Nanobody designs against a Streptomycetaceae anti-sigma F factor antagonist

The target is stage II sporulation protein AA: MDLHEDGGLRIVRAEAELDWERSQAFAERIREAARADGARVVVDLSAAVFADSSTLHVLLEARRELADRGGRLVLAGPLGAGIRRLFDLTMTSGHFEFAADTAAARHALENGPPDHLAEREPRSPET

The starting nanobody is: DVQLVESGGGLVQPGGSLRLSCAASESDISGDIMAWYRQGPGEQRELVAVILPDGGASYADSVKGRFTISRDNAKNMVYLLMSNLRPEDTAVYYCNRLLGDPWGQGTQVTVSS

The site is mostly helical, comprising target S53, L56, H57, L60, R63, L86, L89, T90, T92 and H95, plus M91 in a loop. Numbering runs sequentially along each chain, without an antibody scheme. All structures and binding effects here are computed, and none is measured.

In the nanobody's CDR1, I33 rests against target L56, H57 and L60. In CDR2, L52 meets target L60 and H95, D54 forms a salt bridge with target R63, and S58 hydrogen-bonds to target M91 and H95. Framework L47 covers target T90 and M91, while L98 and L99 of CDR3 converge on T90. Each design modifies the current lead, initially the starting nanobody, and is compared with it.

The first design, D32R, replaces a CDR1 aspartate that grazes target H57. The swap is predicted to be neutral and is not kept. Arginine makes the same faint contact, so charge seems to matter little here.

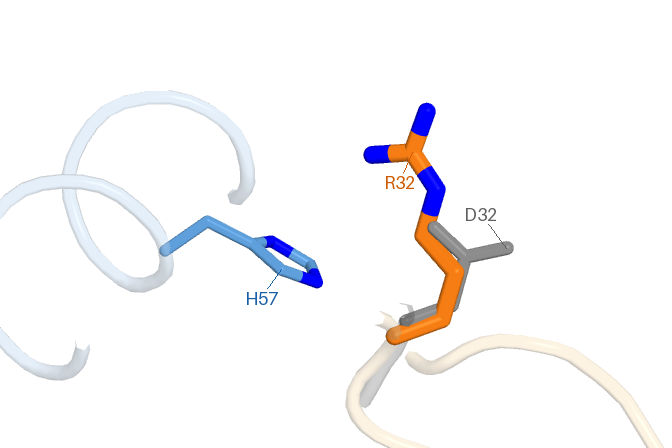
D32R beside target H57, with the old side chain gray, the new one orange and target residues blue. Here and below, any dashes link polar atoms that lie close in one sampled model; the text goes by what most predictions agree on, which may be fewer bonds.

Y59R changes a CDR2 tyrosine that only brushes target M91. Predicted binding is weaker, and the complex has no reliable placement. So light a contact hardly explains the loss, though a charge may be unwelcome near methionine.

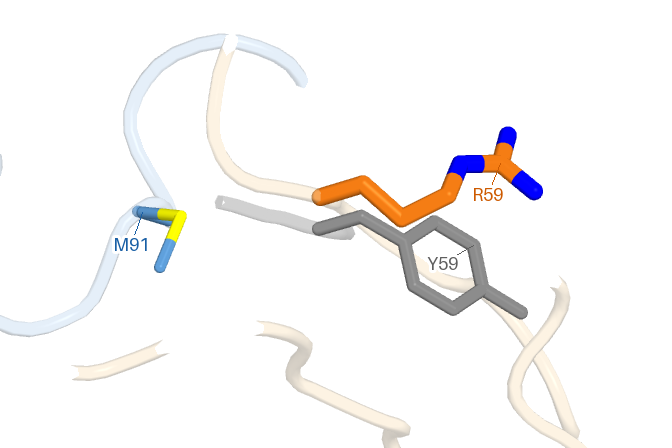
Y59R near target M91.

S58N alters the CDR2 serine that lies against target M91 and hydrogen-bonds to its backbone and to target H95. The modelled interaction gets much weaker, with no dependable binding geometry. Asparagine is also polar, but its larger amide probably cannot fit where the hydroxyl bridges these partners.

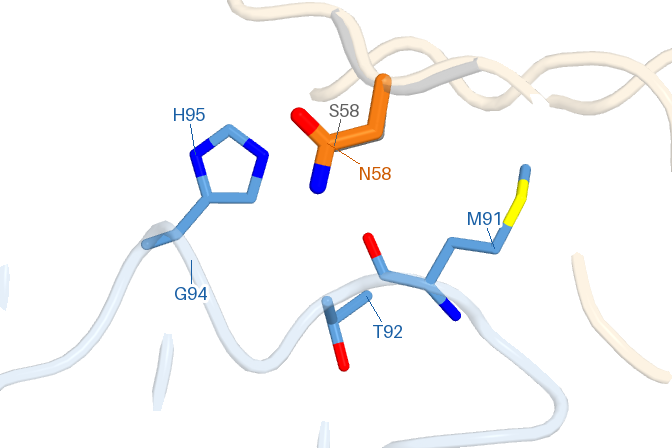
S58N, laid onto the earlier pose, with target M91, T92, G94 and H95.

Y59N returns to the tyrosine at the edge of target M91. This design underperforms in silico, and its docking is uncertain. Asparagine is uncharged, so the loss of tyrosine's hydrophobic surface may be what it shares with the arginine swap.

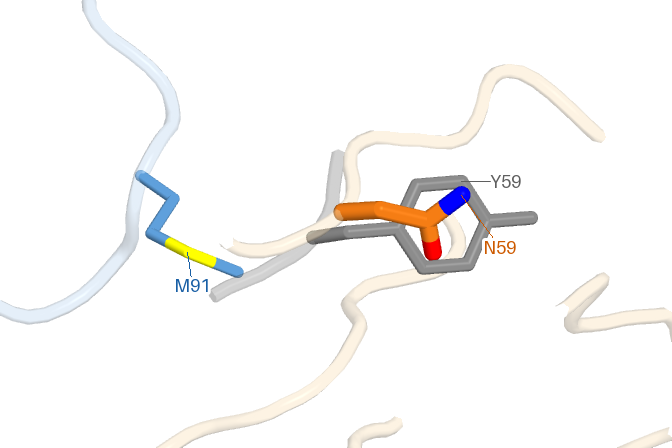
Y59N near target M91.

V50I lengthens a CDR2 valine that scarcely reaches target T90 and M91. Predicted binding is stronger, and this becomes the current lead. Isoleucine settles against target M91 and T92, its extra carbon apparently filling space that valine leaves open.

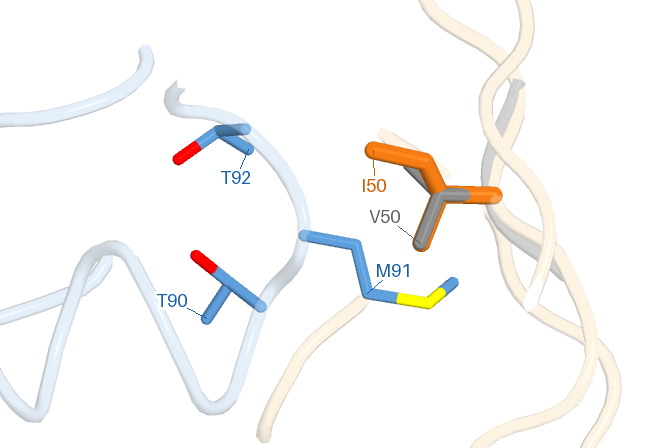
V50I with target T90, M91 and T92.

D32S shortens the aspartate that skims target H57. Predicted binding is essentially unchanged, so the lead stands. Serine has no persistent contact with the target, which suggests that the aspartate contributes little.

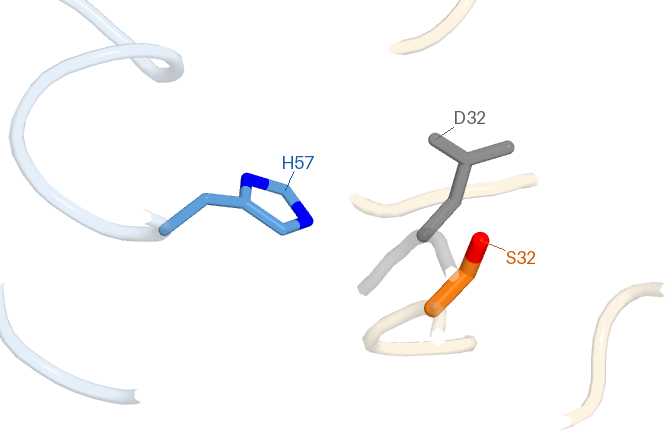
D32S beside target H57.

S58T/L98Q changes both the serine bonded to target M91 and H95 and a CDR3 leucine resting on target T90. The pair is a far poorer predicted binder, without a trustworthy pose. Threonine's methyl may crowd the serine's position, or glutamine may be too polar for the leucine's, but the effects cannot be separated.

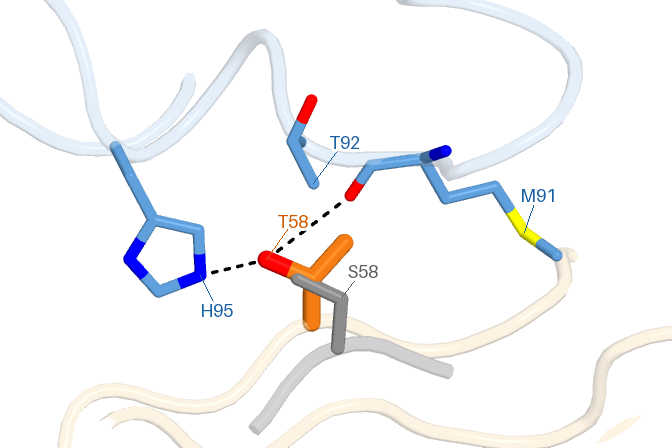
The S58T swap with target M91, T92 and H95.

G56F adds an aromatic ring at a CDR2 glycine in slight contact with target H95. It is predicted to be strongly deleterious, and no clear binding mode emerges. The ring may lack room, or the loop may need a backbone shape that glycine adopts more easily.

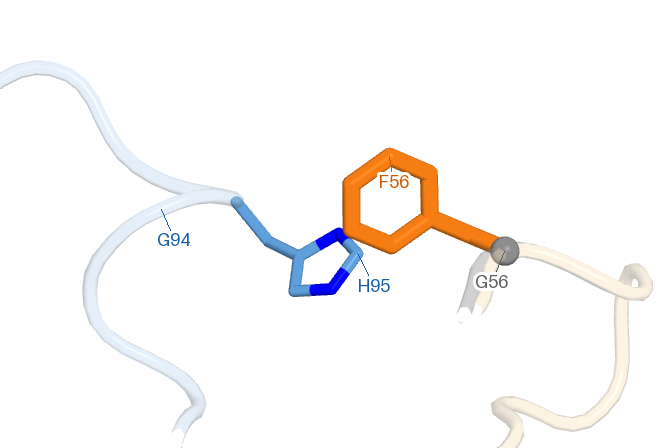
G56F, laid onto the earlier pose, with target G94 and H95.

D32R/A57N combines swaps at the aspartate grazing target H57 and a CDR2 alanine grazing target H95. The design outperforms the current lead in silico and replaces it. Binder R32 remains peripheral, while binder N57 gains a backbone hydrogen bond to target H95. D32R alone was neutral earlier, which hints at position 57, but this design isolates neither swap.

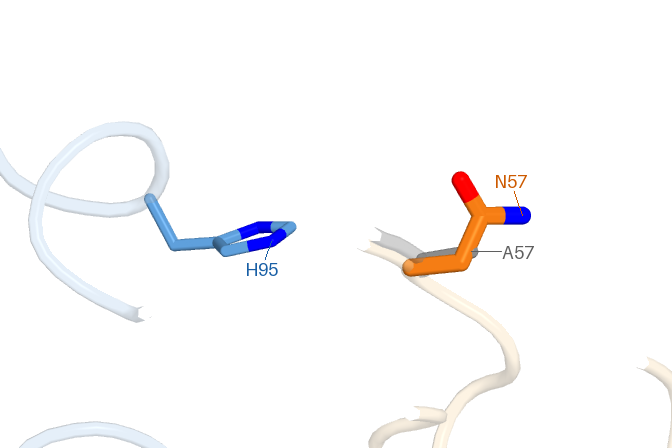
The A57N swap beside target H95.

I50V restores valine where isoleucine leans on target M91 and T92. The modelled interaction gets weaker, and I50 stays. Valine again only just reaches target T90 and M91, supporting the idea that the extra length matters.

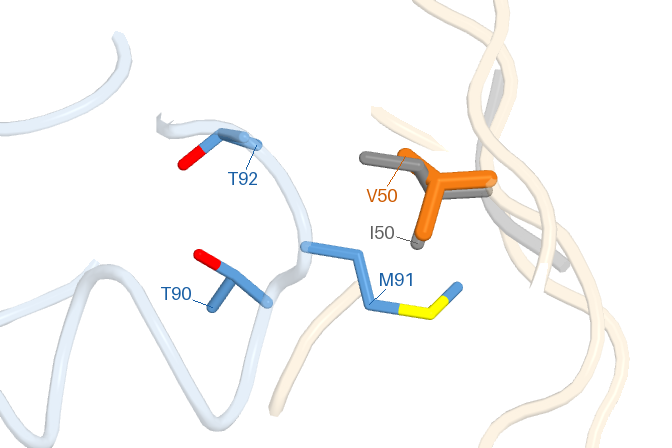
I50V with target T90, M91 and T92.

L98I rearranges the branching of the CDR3 leucine on target T90. The swap is predicted to be beneficial and joins the lead. Isoleucine touches the same residue, so the contacts do not explain the gain. Its shape may fit more snugly or steady the loop.

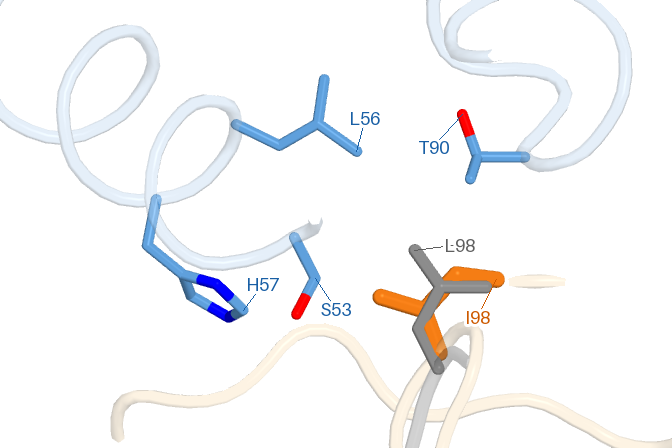
L98I with target S53, L56, H57 and T90.

L99T changes the neighboring leucine, which also sits against target T90. Predicted binding is far weaker, and the nanobody cannot be placed with confidence. The shorter, more polar threonine probably gives up needed hydrophobic coverage.

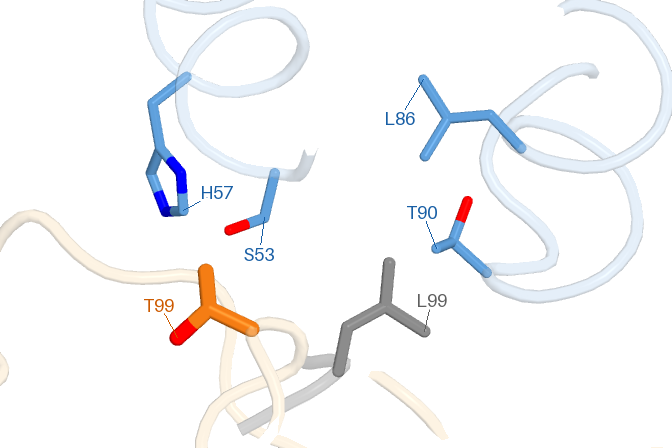
L99T, laid onto the earlier pose, with target S53, H57, L86 and T90.

Y59L puts leucine in place of the tyrosine brushing target M91. The design performs about as well in silico, and the lead keeps Y59. Leucine retains the light contact. Together with the arginine and asparagine results, this suggests that hydrophobic character matters here more than the ring.

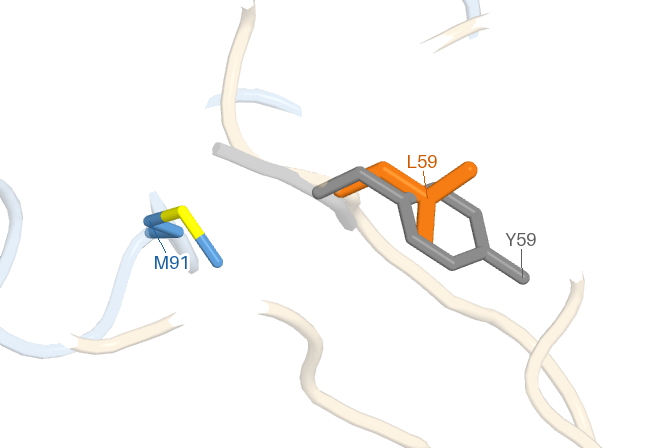
Y59L near target M91.

N57A reverts the binder asparagine whose backbone hydrogen-bonds to target H95. The effect is predicted to be neutral, and N57 is retained. The bond persists with alanine, so it does not require the amide side chain in this background. The source of the D32R/A57N gain remains unresolved.

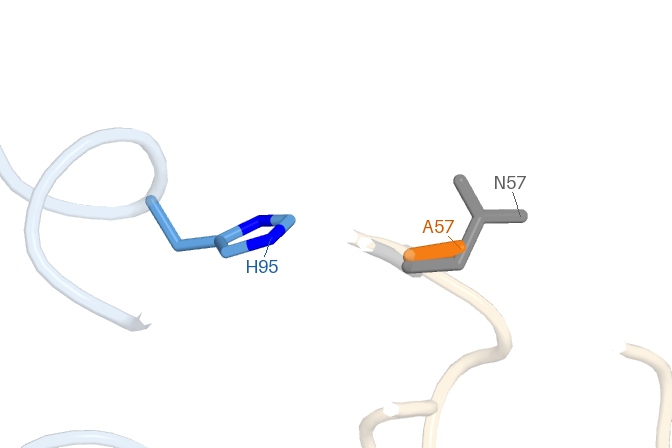
N57A beside target H95.

I50P substitutes proline for the isoleucine now spanning target T90, M91 and T92. The modelled interaction gets much weaker, and the swap is dropped. Proline contacts only M91, and binder N57 loses its backbone bond to target H95. Besides covering less surface, proline probably distorts the strand leading into the CDR2 loop.

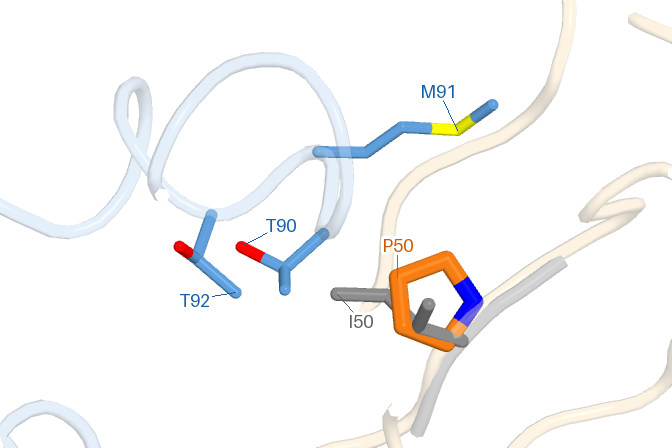
I50P with target T90, M91 and T92.

I33F/L52F enlarges binder I33, which contacts target L56, H57 and L60 and has a backbone hydrogen bond to H57, along with binder L52, which contacts target L60 and H95. The design underperforms badly in silico. The nanobody adopts a different pose, with F33 on target H57, L60 and E61, and F52 on target L60, E61 and R64. The hydrogen bond to H57 is gone. The rings may be too bulky for the original arrangement, though neither can be blamed individually.

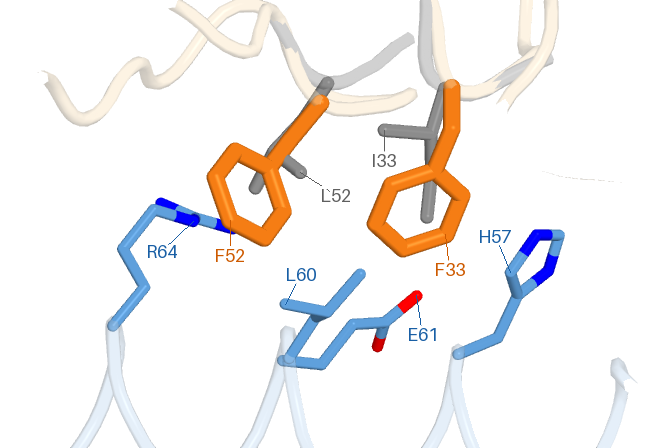
I33F/L52F with target H57, L60, E61 and R64, the old binder laid onto the new pose.

The best design overall is D32R/V50I/A57N/L98I, a far better predicted binder than the start, with a confidently modelled interface.

Its sequence is: DVQLVESGGGLVQPGGSLRLSCAASESDISGRIMAWYRQGPGEQRELVAIILPDGGNSYADSVKGRFTISRDNAKNMVYLLMSNLRPEDTAVYYCNRILGDPWGQGTQVTVSS

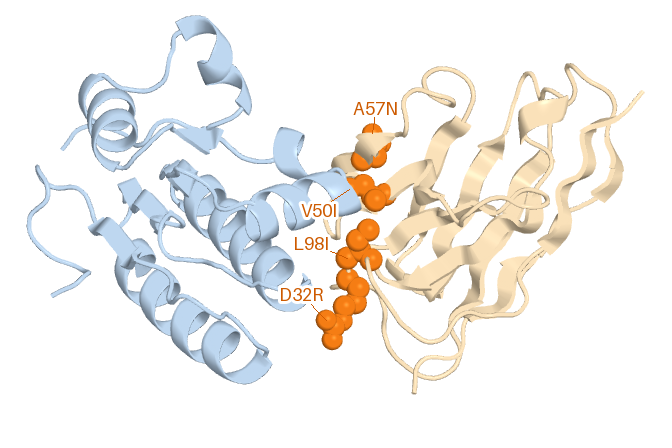
The final complex, with the target pale blue, the binder pale orange and side chains that differ from the start as orange spheres.

Against this target, the predictions favor closely fitted aliphatic side chains over target T90, M91 and T92: isoleucine at binder positions 50 and 98 and leucine at 99, alongside framework L47. Binder I33 and L52 cover the patch around target L60, and the small hydroxyl of binder S58 links target M91 and H95. Binder D54 pairs with target R63, although D54 and L47 are untested. Binder position 59 accepts tyrosine or leucine, 57 accepts asparagine or alanine, and 32 tolerates either charge or serine.

The predictions argue against asparagine at binder position 58, a bulky ring in place of G56, valine or proline at 50, threonine at 99, and arginine or asparagine at 59. The pairs S58T/L98Q and I33F/L52F are also disfavored. The clearest modelled gains come from small refinements of hydrophobic shape that leave the existing hydrogen bonds in place.